Editing a nanobody against a Sphingomonas cell wall hydrolase

The target is a cell wall hydrolase from Sphingomonas, possibly a single domain: MTKRRSIVMRVLIVAAGVFGAQAATAAVPAADTPPITVAAATDPQEVECMAKAIVREAGNQPERGQVAIAQVIRTRMKSGRFAPSACGVVKQRGQFFDPDAYNPSRTTSRWTNAIRIATETLNGLGEEVAPGALFFRSARATLKQRIRIVQIADHIFYR

The starting nanobody, numbered sequentially along the chain: EVQLVESGGGLVQPGGSLRLSCVGSGRFTSADIFGWYRQAPGQEPEFLARIESSGSTNYADSVKGRFTISRDLAKSTVYLQMDYLKPEDTAVYYCNALHLSEYRFAWGQGTQVTVSS

Every structure and outcome here comes from computational prediction, and none from laboratory measurement.

Candidate 1. The binder edits are L to H at position 100 and F to T at position 105, both in CDR3. In the starting design, the first parent, L100 rests on target T112 and I115, and F105 on target T42, T119, N123 and L125. Placed in the parent, the pair shifts predicted binding unfavorably. No reliable pose emerges. Making two hydrophobic contact residues polar probably hurts, but their effects cannot be separated.

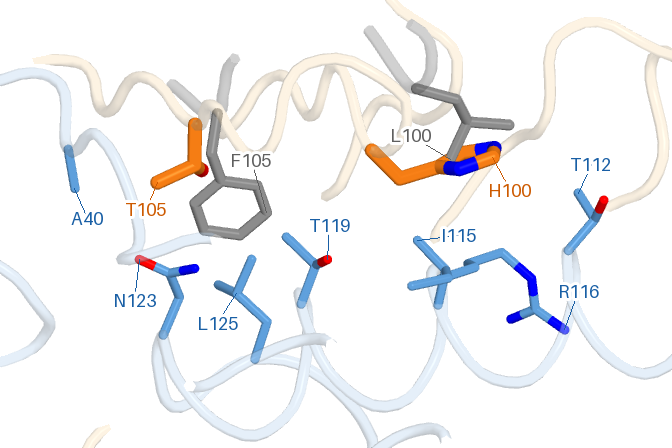
L to H at position 100 and F to T at position 105 near target T112, I115, T119 and L125, with old side chains gray, new ones orange and target residues blue. Each close-up shows one of several predicted models, with close polar atoms joined by dashes; a bond that most other predictions lack is treated as absent in the text.

Candidate 2. E to Y at position 52, in CDR2, accompanies F to L at position 105. E52 has no steady partner, while F105 touches target T42, T119, N123 and L125. The computed verdict is a roughly equivalent binder, so the parent stays. In a shifted pose, Y52 meets target T112 and hydrogen-bonds to N113 and R116, while L105 keeps target T119 and N123. The tyrosine's gains may offset the smaller leucine's losses.

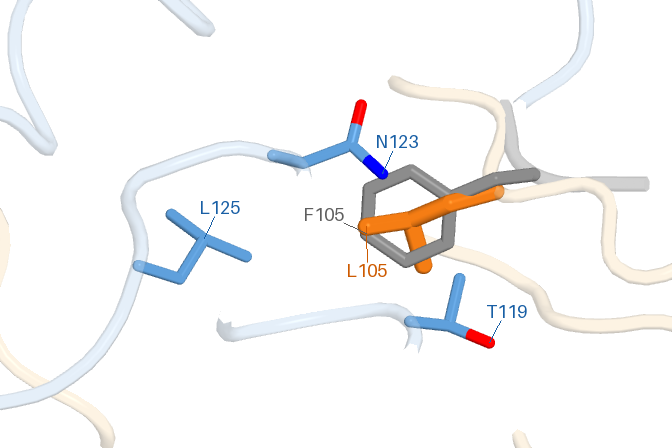
F to L at position 105, with target T119, N123 and L125.

Candidate 3. The edits are F to H at position 34, in CDR1, and H to S at position 99, in CDR3. Neither old residue steadily contacts the target. All told, this variant is predicted to bind far more strongly, and it becomes the parent. The new residues make no steady contact either, but the pose shifts and binder F105 leaves target N123. Contacts do not explain the gain; either edit might alter how the loops sit.

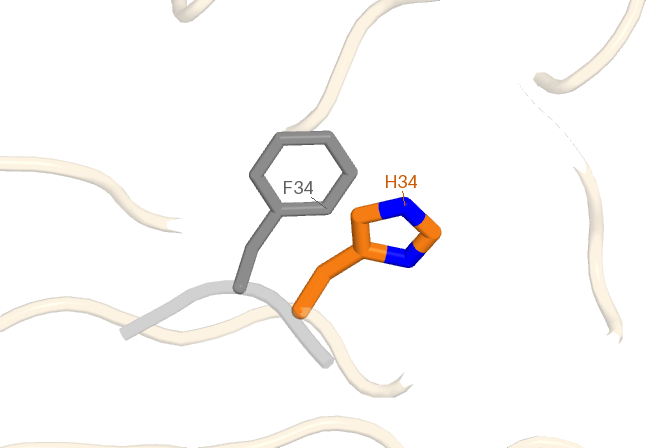
F to H at position 34, with no target residue close enough to draw.

Candidate 4. F to P at position 105 replaces a ring that now lies against target T119, E120 and L125. The edit moves modelled binding in an unfavorable direction. P105 touches target N123 and L125, and the binder shifts: its Y37 hydrogen-bonds to the backbone of target G126, and its F47 meets target G126 and E127. Meanwhile binder R50 and L98 lose their packing against target R116, and binder L100 leaves target T112. The new framework contacts apparently cannot repay those lost along the helix.

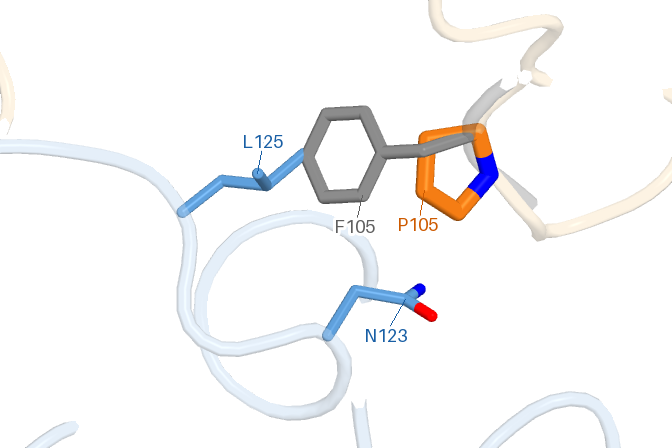
F to P at position 105, with target N123 and L125.

Candidate 5. L to N at position 100 changes a side chain resting on target T112. The predicted verdict is an impaired binder. N100 only grazes that threonine. Asparagine is close to leucine in size but polar, which suggests that this spot rewards a nonpolar surface.

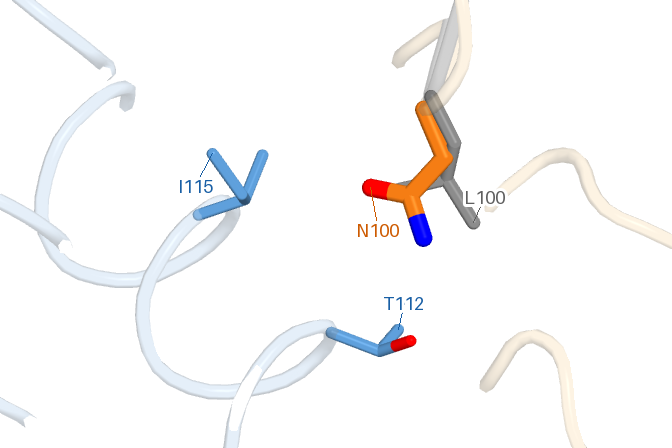
L to N at position 100, with target T112 and I115.

Candidate 6. E to S at position 102 removes a CDR3 charge that just brushes target P44. Overall, the variant is expected to bind about as well as the parent, and it is not kept. The pose shifts, yet S102 brushes the same proline, so the glutamate probably contributes little.

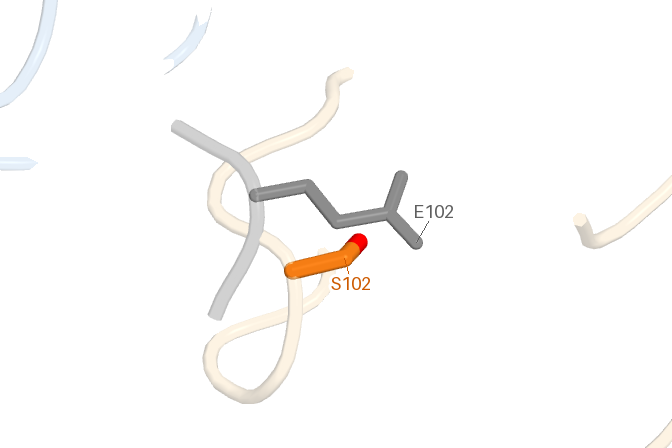
E to S at position 102, with no target residue near enough to show.

Candidate 7. Y to K at position 103 comes with F to W at position 105. In CDR3, Y103 lies against target P44, V47, E48 and I115, and F105 against target T119, E120 and L125. Together the edits shift predicted binding sharply for the worse. The binder cannot be placed with confidence. Lysine might complement target E48 but lacks a broad ring, and tryptophan may be too bulky; either could be responsible.

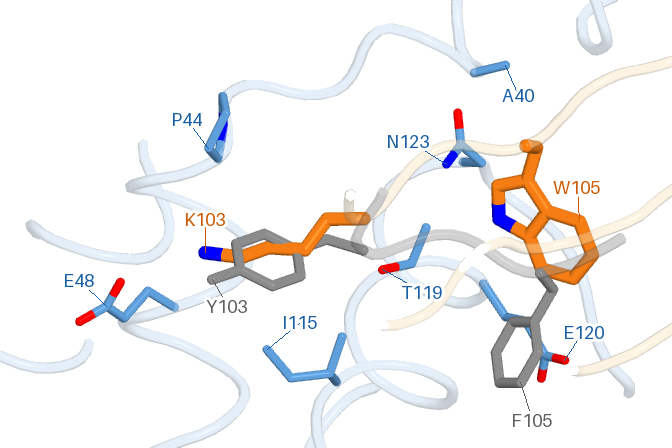
Y to K at position 103 and F to W at position 105, near target P44, E48, I115, T119 and E120.

Candidate 8. R to Y at position 104 replaces a CDR3 residue in only glancing contact with target T119. The modelled verdict is a poorer binder. Y104 settles against target A39 and A41, but the pose moves and binder F105 loses target E120. A new contact may cost more than it earns when it disturbs a neighbor.

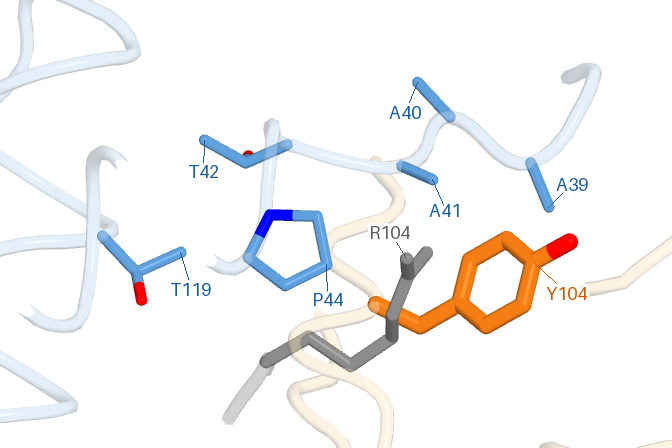
R to Y at position 104, near target A39, A41 and T119.

Candidate 9. The edits are L to F at position 100 and Y to F at position 103. L100 touches target T112, and Y103 touches target P44, V47, E48 and I115. All told, the variant is predicted to bind far more weakly. There is no dependable pose to inspect. A ring at 100 may crowd the helix, and the lost hydroxyl at 103 may also matter.

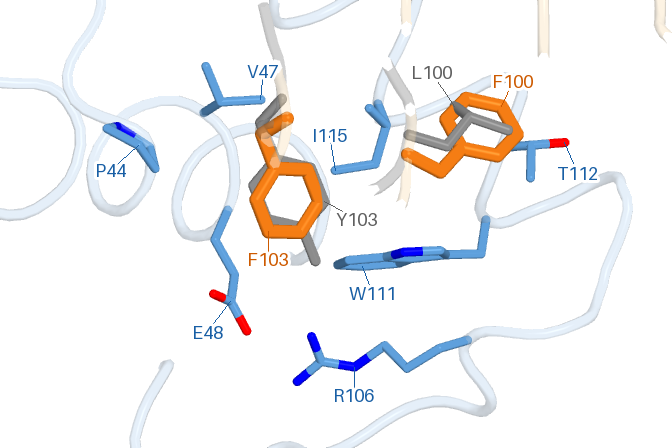
L to F at position 100 and Y to F at position 103, near target P44, E48, T112 and I115.

Candidate 10. R to E at position 50, in CDR2, joins R to G at position 104. R50 lies against target R116 despite their like charges, and R104 skims target T119. In the parent, these edits cause a large unfavorable shift in computed binding. No trustworthy pose results. Reversing the charge could relieve repulsion, but it puts an acid near target E63, which forms a salt bridge with binder R50 in the starting design. Glycine could also loosen CDR3.

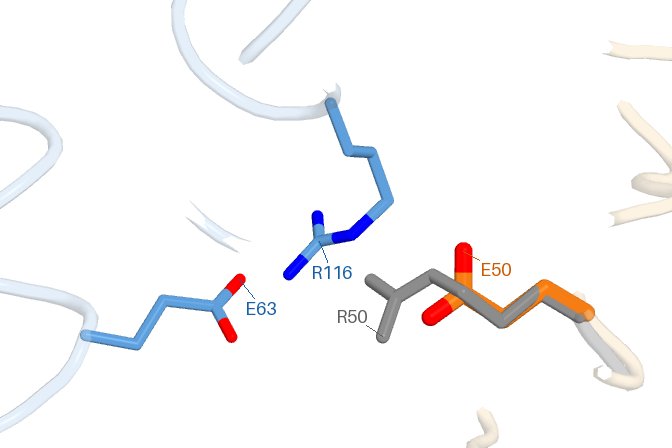
R to E at position 50, with target E63 and R116.

Candidate 11. L to I at position 100 is paired with Y to F at position 103. The old leucine meets target T112, and the tyrosine target P44, V47, E48 and I115. The predicted verdict is an impaired binder. In a shifted pose, I100 touches target T112 and I115, while F103 loses only target E48, perhaps for want of the hydroxyl. The setback is smaller than in candidate 9, suggesting that isoleucine fits position 100 better than phenylalanine does.

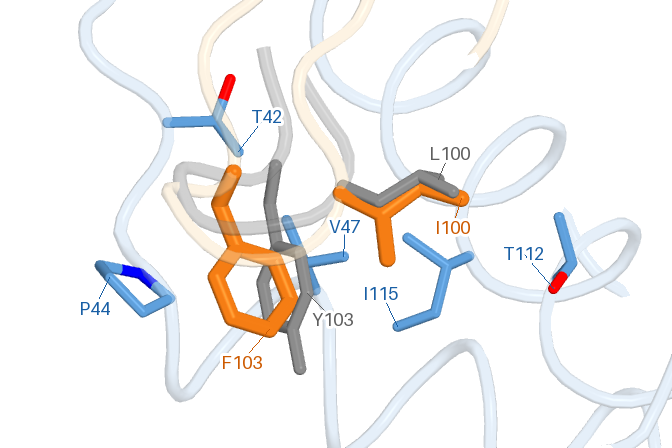
L to I at position 100 and Y to F at position 103, near target P44, V47, T112 and I115.

Candidate 12. N to H at position 58 alters a CDR2 residue with no lasting target contact. On balance, the variant is expected to bind more strongly, and it becomes the parent. H58 has no steady partner either, so the contacts leave this gain unexplained.

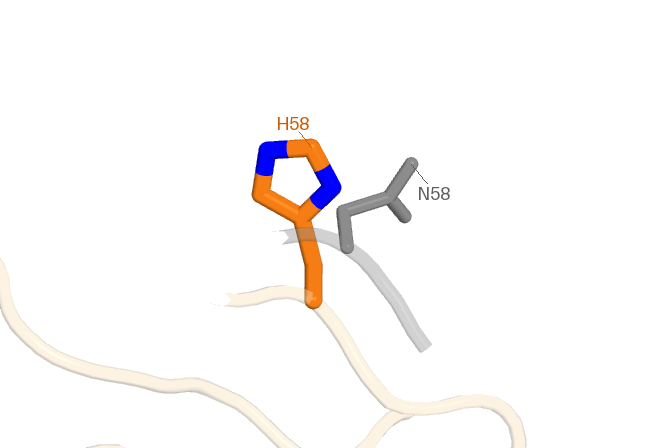
N to H at position 58, with no target residue within drawing range.

Candidate 13. F to V at position 105 removes the ring lying on target T119, E120 and L125. The edit shifts predicted binding unfavorably. The pose changes, and V105 touches only target N123. Hydrophobicity alone seems insufficient here, since valine is probably too short to span the patch.

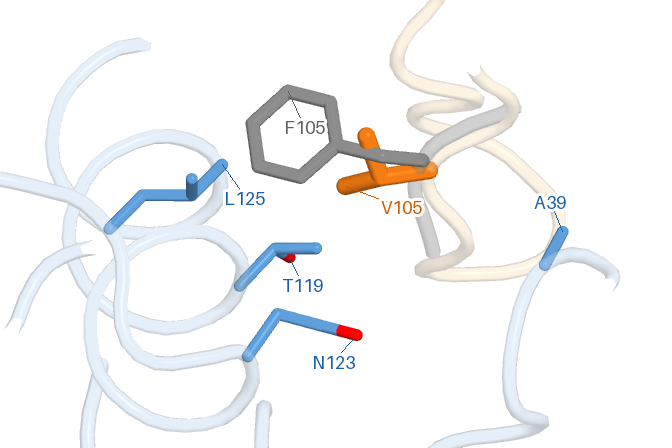
F to V at position 105, near target T119, N123 and L125.

Candidate 14. E to D at position 52 shortens a side chain that barely reaches target N113. The computed verdict is an improved binder, which becomes the parent. D52 keeps the charge but has no steady target contact. Drawing a poorly paired carboxylate back from the interface may help, though no new interaction accounts for the result.

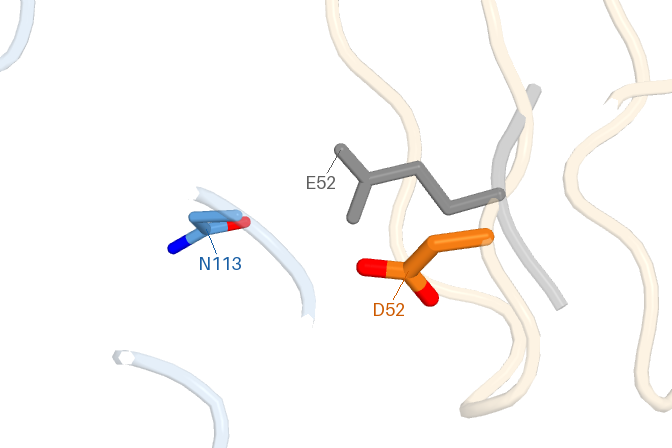
E to D at position 52, with target N113.

Candidate 15. F to R at position 105 puts a positive charge where the ring meets target T119, E120 and L125. All told, the variant is predicted to bind much more weakly. Its pose is uncertain. Although target E120 offers an opposite charge, flexible, strongly hydrated arginine probably cannot replace the ring's nonpolar packing.

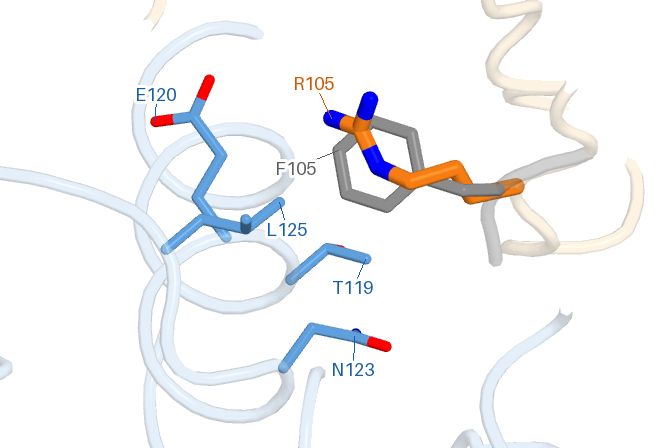
F to R at position 105, with target T119, E120, N123 and L125.

Candidate 16. Y to H at position 103 changes a residue that lies against target P44, V47, E48 and I115 and, in this parent, also hydrogen-bonds to that glutamate. The edit moves modelled binding for the worse. In a shifted pose, H103 loses target E48 and keeps the other partners. Phenylalanine does the same in candidate 11, suggesting that tyrosine's hydroxyl supplies useful reach.

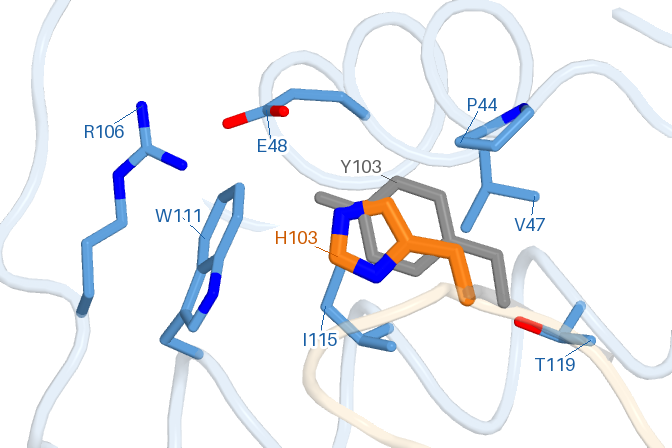
Y to H at position 103, near target P44, V47, E48 and I115.

Candidate 17. L to M at position 98 replaces a CDR3 residue seated on target R116 and T119. The predicted verdict is a greatly impaired binder. M98 keeps both partners while the pose shifts, so the contacts alone do not explain the drop. Branched leucine may seat the loop more precisely than longer, more flexible methionine.

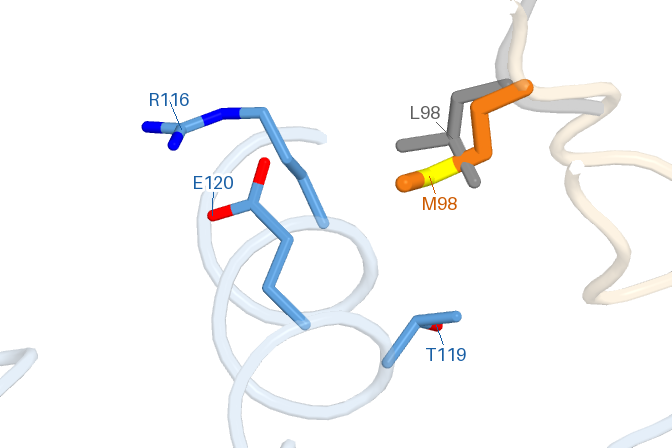
L to M at position 98, with target R116, T119 and E120.

The best design is candidate 14, predicted to bind far better than the start, with a confidently modelled interface. It carries F to H at position 34, E to D at position 52, N to H at position 58 and H to S at position 99.

Its sequence is: EVQLVESGGGLVQPGGSLRLSCVGSGRFTSADIHGWYRQAPGQEPEFLARIDSSGSTHYADSVKGRFTISRDLAKSTVYLQMDYLKPEDTAVYYCNALSLSEYRFAWGQGTQVTVSS

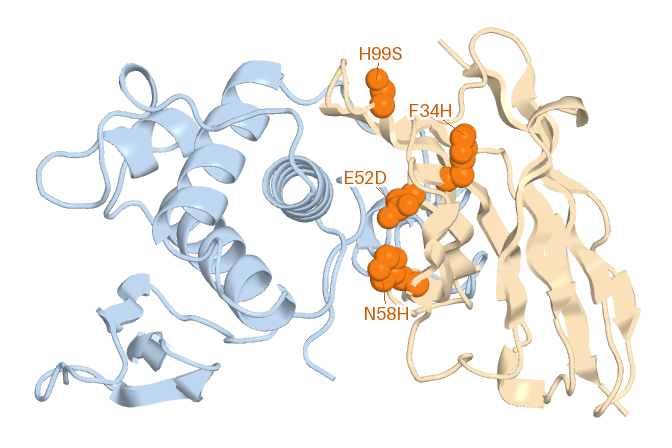
The final complex, with the target pale blue, the binder pale orange and side chains that differ from the start as orange spheres.

The predictions favor a binder that lays closely fitting, largely nonpolar CDR3 side chains on the target's helices. That means leucine at 98 against target R116 and T119, leucine at 100 against target T112 and I115, and phenylalanine at 105 across target T119, E120 and L125. At 103 they favor tyrosine, which covers target P44, V47 and I115 while hydrogen-bonding to E48. Around this core, binder R50 forms a salt bridge with target E63, binder I33 meets target R116, and framework Y37, P45, Y94 and W107 together cover target I36 and L125, though none of these is tested alone.

The predictions disfavor proline, valine or arginine at binder position 105, histidine at 103, asparagine at 100, methionine at 98 and tyrosine at 104. Paired edits also cast doubt on a ring at 100 and an acid at 50. The predicted gains all come from positions with little or no direct contact, so the favored approach is to preserve the contact residues and vary those around them.